# Binder replacements against a PF01863 domain protein

The target is a PF01863 domain protein from Leptospira interrogans.

Target sequence: MEETIRKFYENYTDQKISSNRNRKRVQLSSSQNKKLRDILEKLNDSYWKIDLSNLEIFWGKYRSTTRLGHYDPTHNMIVINPILSAQSVPDFVLEYIVFHELLHVYFPVVRKKGRNIIHGKEFKELEKKFLHYRQANFWLKSKHFRKMILH

Starting minibinder sequence: MSEVELLKEVLKILIKVADALDEDDLETSKKKVKKYFKKIFDKLEDYPNLRKEFKELYEEIIKNIDAGRNSFEDNSGLIMVIFTLMDVLE

In silico complex, binder last:
């Protein structure tokens, strides 16, 4: 009982060290890569209808605990954490993460001289337009996902 | 107060941070994050190593908000801390 803070501290710091050292490459099939592209195109057709011809989407090479998805505007690419390729992840969760990153492509934050243009309310309103927004957010807080992240 | 009770209170505050990130605009989120983390820092006065880890987490959350990213899925450090606390407290 008195060891609870020490246990938390050790577990948390071990997770941080492990995520920085755990460089095991994740090999994903051609069909898994095609799945990401298919999802991106389906979501764009349903929501934003922007030009995707120069936008790339990939699975990350390494499992990361730092982000589930990322949009790199310099290289115009979306990278999805390969933890989301697991069969136990519902399709609507993967779709939500791709939708979230596509929203950053569609509705980028504009910065002027160190000030954010205030778009946070509009971004949140658009994010909630995803059909399964609440289901996806509930799953991302589930015990199942927690065990996936911490293992 | 026991360590278990302290960590449960910290977890409750972190859940409020996550809720603010998901539901509020960037400006409101930033105000709430600052307020909630001050409470956490005060509660962890006797645990300087842990307090340092939470300060680093706070700085990353603020950096993400300033970059226009204030959702739960944008803040992996917060996810990690919350999930680790839940596991330890089970």
């Amino acid at each position: 009982m008195e060891e609870t803070i020490r246990k938390f501290y050790e577990n948390y710091t071990d997770q941080k060290i492990s995520s920085n050292r755990n460089r095991k490459r994740v090999q994903l099939s051609s069909s898994q890569n095609k799945k990401l592209r298919d999802i991106l195109e389906k979501l764009n057709d349903s929501y934003w209808k922007i030009d995707l011809s120069n936008l790339e989407i990939f699975w990350g090479k390494y499992r990361s605990t730092t982000r589930l998805g990322h949009y790199d505007p310099t290289h115009n690419m979306i990278v999805i954490n390969p933890i989301l390729s697991a069969q136990s992840v519902p399709d609507f969760v993967l779709e939500y993460i791709v939708f979230h990153e596509l929203l950053h492509v569609y509705f980028p934050v504009v910065r002027k001289k160190g000030r954010n243009i205030i778009h946070g309310k509009e971004f949140k309103e658009l994010e909630k337009k995803f059909l399964h927004y609440r289901q996806a957010n509930f799953w991302l807080k589930s015990k199942h996902f927690r065990k996936m992240i911490l293992h | 107060m026991s360590e278990v009770e302290l960590l449960k209170e910290v977890l409750k505050i972190l859940i409020k941070v996550a809720d603010a990130l998901d539901e509020d605009d960037l400006e409101t989120s930033k105000k709430k994050v600052k307020k909630y983390f001050k409470k956490i820092f005060d509660k962890l006065e006797d645990y300087p190593n842990l307090r340092k880890e939470f300060k680093e987490l706070y700085e990353e959350i603020i950096k993400n908000i300033d970059a226009g990213r204030n959702s739960f899925e944008d803040n992996s450090g917060l996810i990690m801390v919350i999930f680790t606390l839940m596991d330890v407290l089970e």

Every structure and binding outcome here is computed, and none is measured.

## The helical faces and the loop before helix 4

Round 1. Entry for alanine in place of binder Glu3, tyrosine in place of Leu6 and asparagine in place of Glu53; relative to the start, predicted binding deteriorates. Ala3 loses hydrogen bonds to the target backbone, and Tyr6 finds no steady partner. Binder positions 53 and 56 both lose salt bridges to target Lys16, a plausible further cost. The start remains the working design.

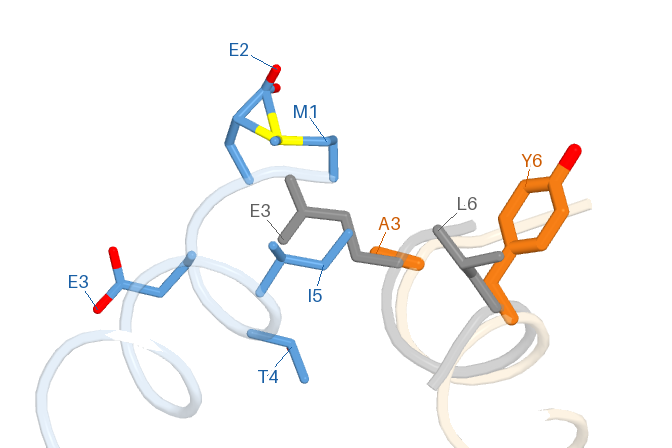
Alanine in place of Glu3 and tyrosine in place of Leu6 near target Glu2, Thr4 and Ile5, with old side chains gray, new ones orange and target residues blue. Dashes in these pictures mark polar contacts in a single prediction; the description keeps to bonds found in a majority of the models.

Round 2. Summary line: leucine in place of Glu73, glutamate in place of Phe83 and aspartate in place of Met86. Predicted direction of binding: sharply downward. The model cannot place the binder reliably, so the new contacts are unknown. Phe83 normally lies against target Phe145, Arg146, Ile149 and Leu150, a largely hydrophobic patch that probably suits a carboxylate poorly.

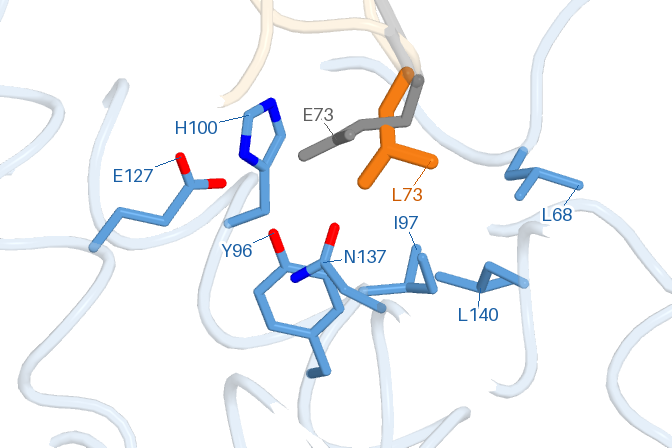
Leucine in place of Glu73, with target Tyr96, Ile97 and His100.

Round 3. With glutamine in place of Val81, predicted affinity stands below that of the working design. Valine touches target Phe8 and Tyr12, whereas glutamine keeps only Tyr12. A polar amide beside these rings may give up water without gaining hydrogen bonds in return.

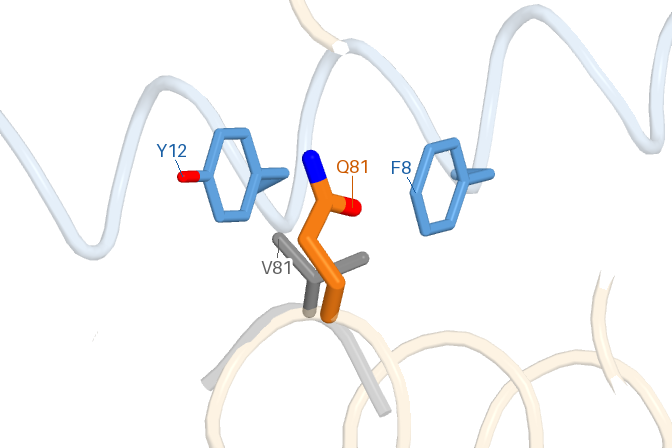
Glutamine in place of Val81, with target Phe8 and Tyr12.

Round 4. Expected effect on affinity of phenylalanine in place of Glu53 and methionine in place of Thr84: detrimental. Both reach more of the target, Phe53 adding Phe8 and Met84 adding Gln15 and Leu150. However, both salt bridges to target Lys16 vanish again, and the added packing apparently fails to compensate.

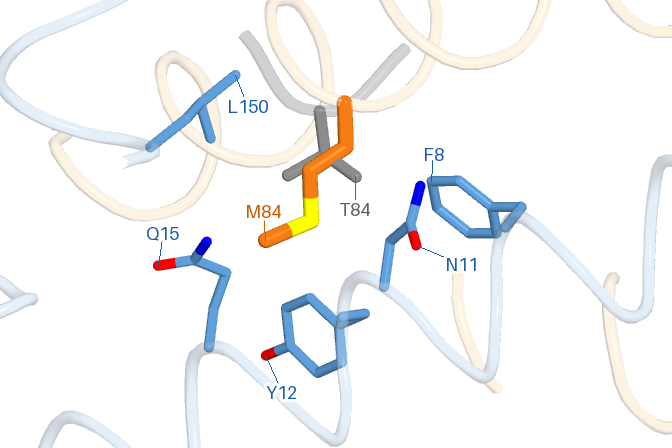
Methionine in place of Thr84, with target Phe8, Tyr12, Gln15 and Leu150.

Round 5. For alanine in place of Asp25 and arginine in place of Glu73, the model expects binding to hold. Ala25 lets go of target Lys121. Arg73 gives up hydrogen bonds to target Tyr96 and His100, but removes a negative charge near target Glu127, so the effects may cancel. Neither replacement is kept.

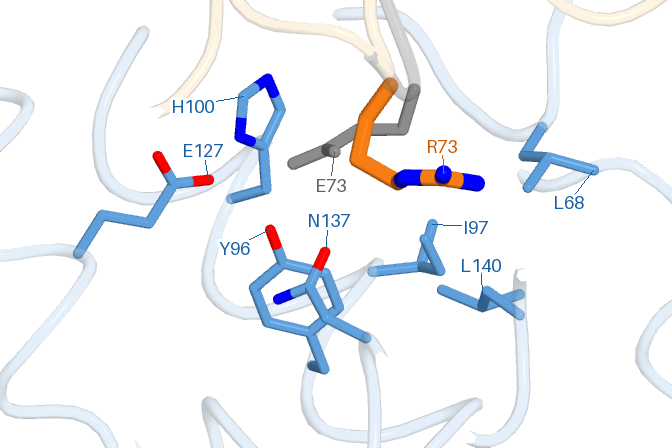
Arginine in place of Glu73, with target Tyr96, His100 and Glu127.

Round 6. Entry for tyrosine in place of Phe72; predicted binding persists essentially unchanged. The ring stays against target Lys141 and gains a hydrogen bond to the backbone of target Leu140, which may merely replace a bond to water. The working design keeps phenylalanine.

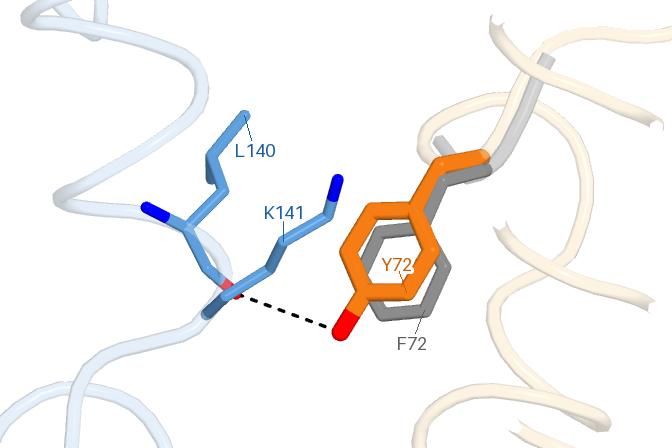
Tyrosine in place of Phe72, with target Leu140 and Lys141.

## Helix 4 and its surroundings

Round 7. Summary line: isoleucine in place of Leu21 and aspartate in place of Phe83. Predicted direction of binding: steeply downward. No dependable bound arrangement emerges. Leu21 bonds to target Lys124 through its backbone, which isoleucine also offers, so suspicion falls on the short, charged aspartate at the hydrophobic patch.

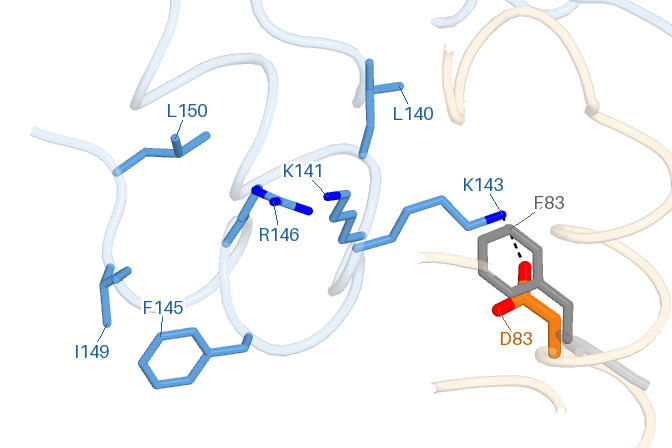
Aspartate in place of Phe83, with target Phe145, Ile149 and Leu150.

Round 8. With valine in place of Leu50 and asparagine in place of Phe83, computed affinity stands far below that of the working design. The binder's placement is again uncertain. Shortening Leu50 could cost its contact with target Phe8, but the recurring loss of Phe83 suggests that even a neutral polar group cannot stand in for the ring.

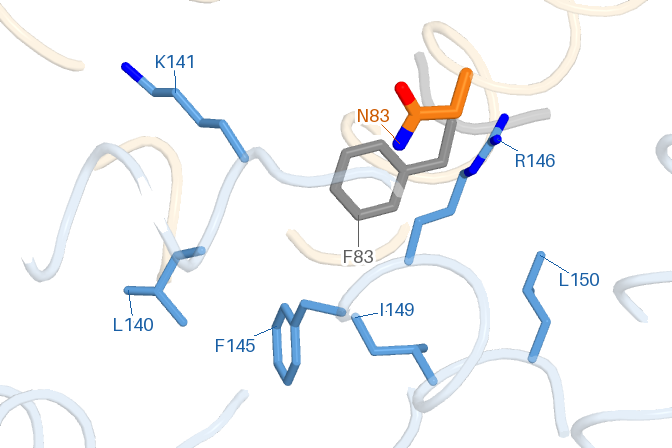
Asparagine in place of Phe83, with target Phe145, Arg146 and Ile149.

Round 9. Expected effect on affinity of threonine in place of Val88: beneficial. Threonine has nearly the shape of valine and preserves the contacts with target Lys7 and Phe8. It also forms a hydrogen bond to target Asn11, the likely source of the gain. Thr88 enters the working design.

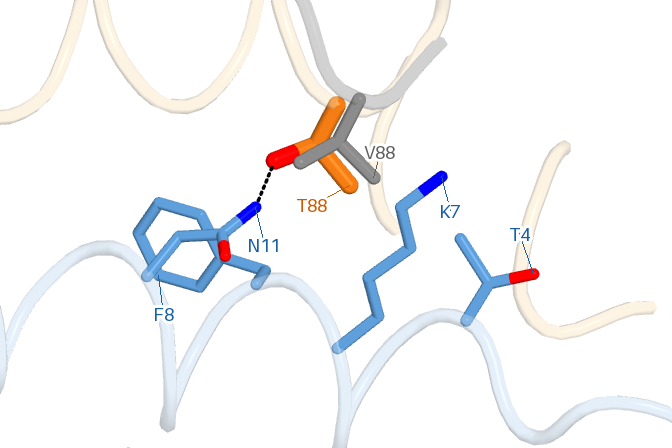
Threonine in place of Val88, with target Lys7, Phe8 and Asn11.

Round 10. For methionine in place of Arg69 and glutamate in place of Asp87, the model expects binding to fall sharply. Arg69 pairs with target Glu101 and rests on His104, whereas methionine only grazes target Arg67. Glu87 keeps the salt bridge to target Arg146, loses the one to Lys147 and bonds to His151. Losing the arginine's charge pair is plausibly the greater cost.

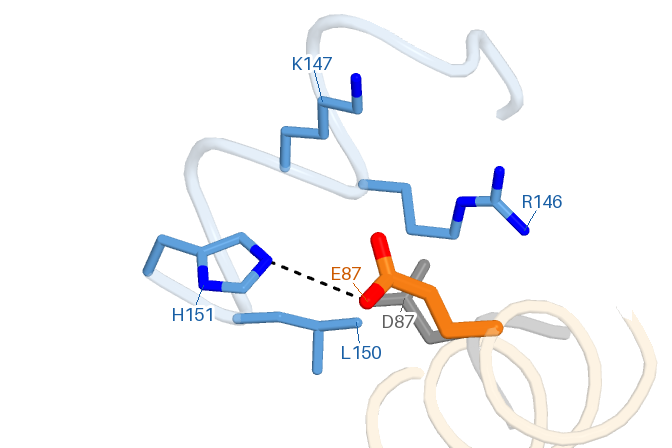
Glutamate in place of Asp87, with target Arg146, Lys147 and His151.

Round 11. Entry for arginine in place of Met80 and alanine in place of Val81; predicted binding improves. Like methionine, arginine lies along target Thr65, but it adds hydrogen bonds to target Gln15 and the Ile149 backbone. Small, nonpolar Ala81 still touches target Tyr12. The new bonds could explain the gain, though neither replacement is tested alone. Both are carried forward.

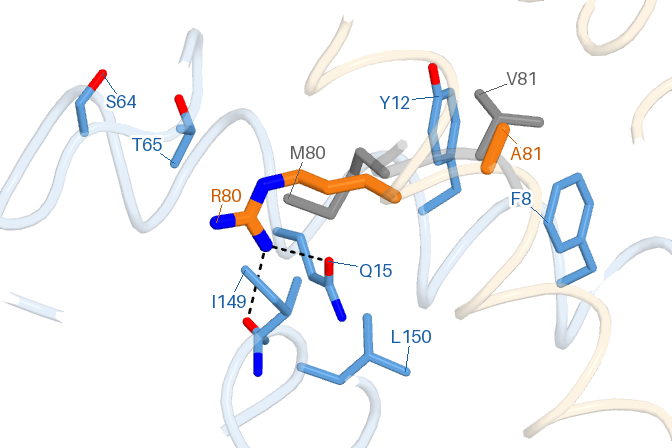
Arginine in place of Met80 and alanine in place of Val81, with target Tyr12, Gln15, Thr65 and Ile149.

## The loops and neighbouring helix positions

Round 12. Summary line: tryptophan in place of Glu23 and alanine in place of Tyr47. Predicted direction of binding: downward. Trp23 settles against target Lys128, but Ala47 scarcely reaches target Ile5, which the tyrosine covers. Binder residues 69 to 71 also lose hydrogen bonds to target His104 and Lys124. These losses seem to outweigh the new contacts.

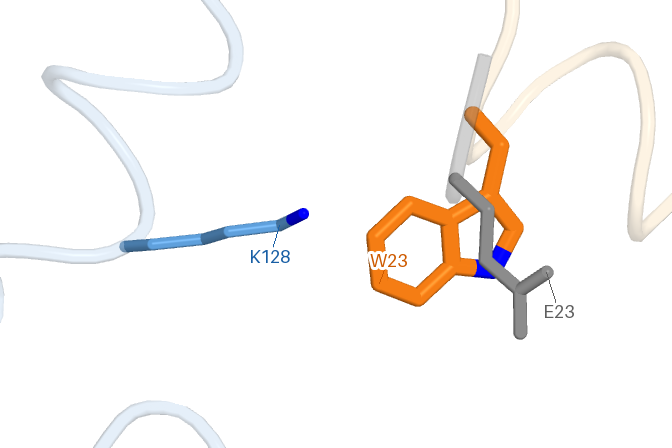
Tryptophan in place of Glu23, with target Lys128.

Round 13. With valine in place of Glu73 and glutamate in place of Asp87, predicted affinity stands above that of the working design. Val73 forgoes hydrogen bonds but nestles among target Leu68, Tyr96, Ile97 and His100, with no charge to repel target Glu127. Glu87 trades its salt bridges for a hydrogen bond to target His151. Valine's nonpolar fit looks the likelier cause, and both replacements are kept. Glutamate's acceptability here also points to the loss of Arg69 as the problem in round 10.

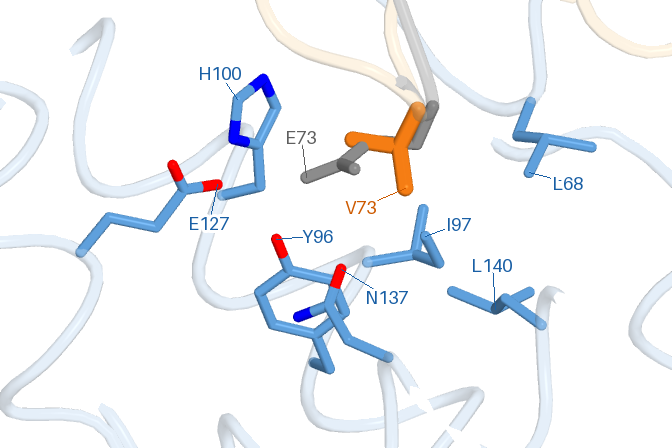
Valine in place of Glu73, with target Leu68, Tyr96, Ile97 and His100.

Round 14. Expected effect on affinity of tyrosine in place of Leu21 and lysine in place of Phe83: severely detrimental. Lys83 reaches target Ile149 and Leu150 but leaves Phe145 and Arg146, and Tyr21 has no lasting contact. The binder shifts, separating its Arg69 from target Glu101. Positive charge appears to be another poor substitute for the ring at 83.

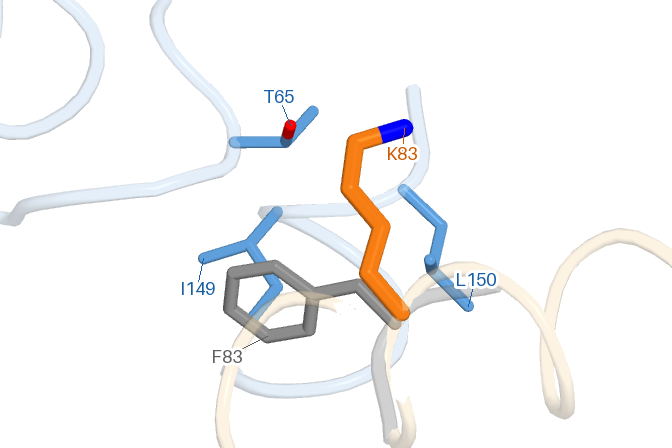
Lysine in place of Phe83, with target Thr65, Ile149 and Leu150 and the old binder laid onto the new pose.

Round 15. For tyrosine in place of Phe72, leucine in place of Ser76 and valine in place of Thr88, the model expects binding to rise. Leu76 spreads across the target loop from Thr65 to Leu68 and retains the backbone bond to Thr66. Tyr72 stays on target Lys141. Val88 adds target Thr4, replacing a threonine that by now lacks its Asn11 bond. Rounds 6 and 9 suggest leucine as the main contributor, although they test earlier backgrounds. All three join the working design.

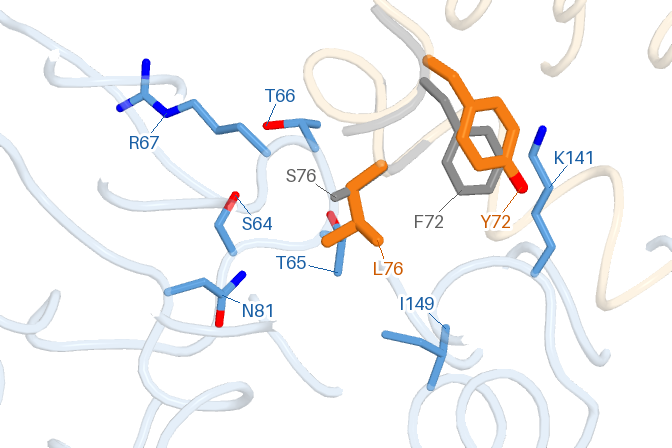
Leucine in place of Ser76 and tyrosine in place of Phe72, with target Thr65, Thr66, Arg67 and Lys141.

## The rim and the aromatic patch

Round 16. Entry for valine in place of Leu21, asparagine in place of Asp66 and phenylalanine in place of Leu85; predicted binding stays about the same. Val21 loses the bond to target Lys124, while binder Asp22 gains a possibly compensating salt bridge there. The backbone bond from position 66 moves from target Arg111 to Asn116, and Phe85 meets target Phe8 as leucine does. None is adopted.

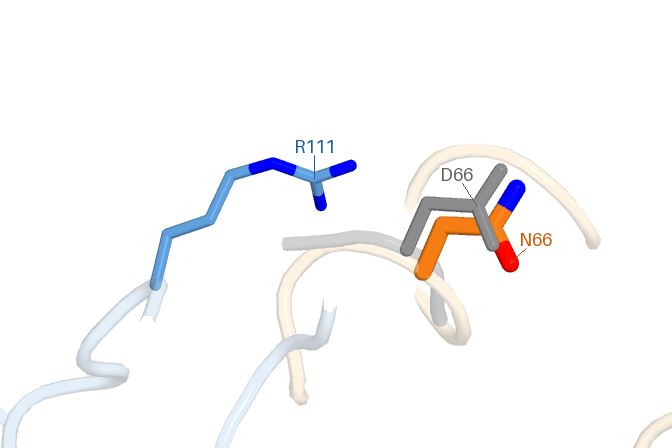
Asparagine in place of Asp66, with target Arg111.

Round 17. Summary line: glutamate in place of Gly68 and tryptophan in place of Met86. Predicted direction of binding: no appreciable movement. Glu68 gains a salt bridge to target Arg111, perhaps too exposed to water to add much. Trp86 simply inherits the contact with target Arg146. The working design stays as it is.

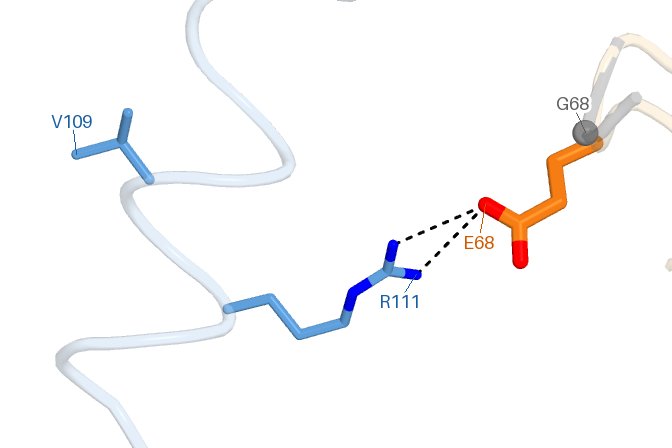
Glutamate in place of Gly68, with target Val109 and Arg111.

Round 18. With leucine in place of Asp25 and tyrosine in place of Ala81, computed affinity stands roughly level with that of the working design. Leu25 lies against target Gly120 and Lys121, and Tyr81 touches both target Phe8 and Tyr12. Binder Glu3 and Arg80 lose bonds to the target backbone, which may offset the extra packing. Neither replacement is retained.

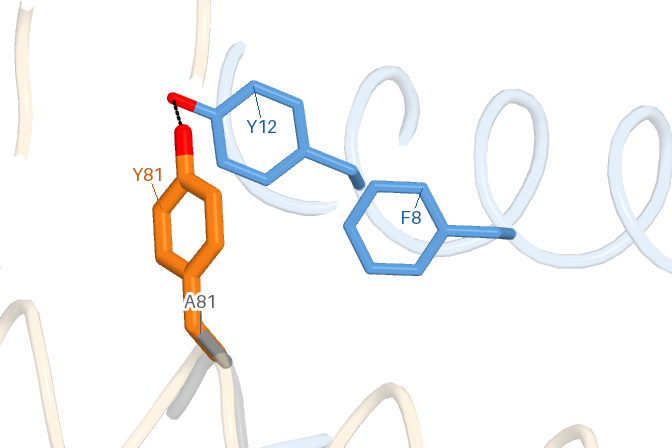
Tyrosine in place of Ala81, with target Phe8 and Tyr12.

## The whole interface

The best design is the one from round 15, predicted to bind far better than the start. It carries Tyr72, Val73, Leu76, Arg80, Ala81 and Glu87, with position 88 back at valine.

Final sequence: MSEVELLKEVLKILIKVADALDEDDLETSKKKVKKYFKKIFDKLEDYPNLRKEFKELYEEIIKNIDAGRNSYVDNLGLIRAIFTLMEVLE

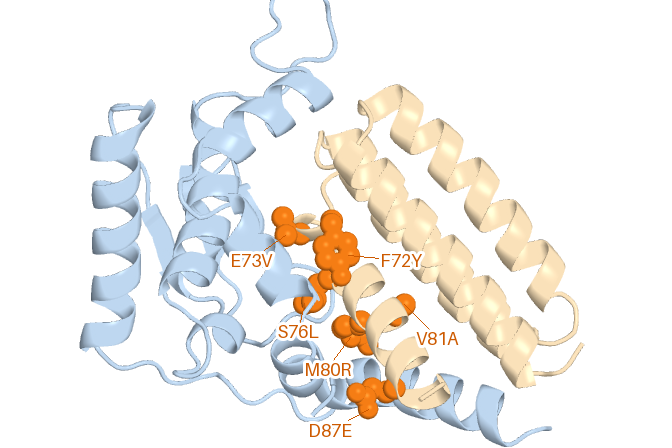
The final complex, with the target pale blue, the binder pale orange and side chains that differ from the start as orange spheres.

The predictions favor keeping binder Phe83 against target Phe145, Ile149 and Leu150. Every polar or charged substitute accompanies a large predicted loss, although always alongside other replacements. They also favor keeping the charge pairs of binder Arg69 with target Glu101, and of binder Glu53 and Glu56 with target Lys16.

Around these anchors, the favored combinations put a compact nonpolar residue at binder position 73, leucine at 76 along the target loop, and a long hydrogen bond donor such as arginine at 80. Beside the target's aromatic rings, position 81 accommodates valine, alanine or tyrosine, while glutamine is disfavored. Position 88 suits a small branched side chain, 87 either acid, and 72 phenylalanine or tyrosine.

Extra bulk at binder positions 85 and 86 and a new salt bridge from 68 bring no predicted gain in the combinations tried. Above all, the predictions argue against making position 83 polar or trading the anchoring salt bridges for nonpolar contact.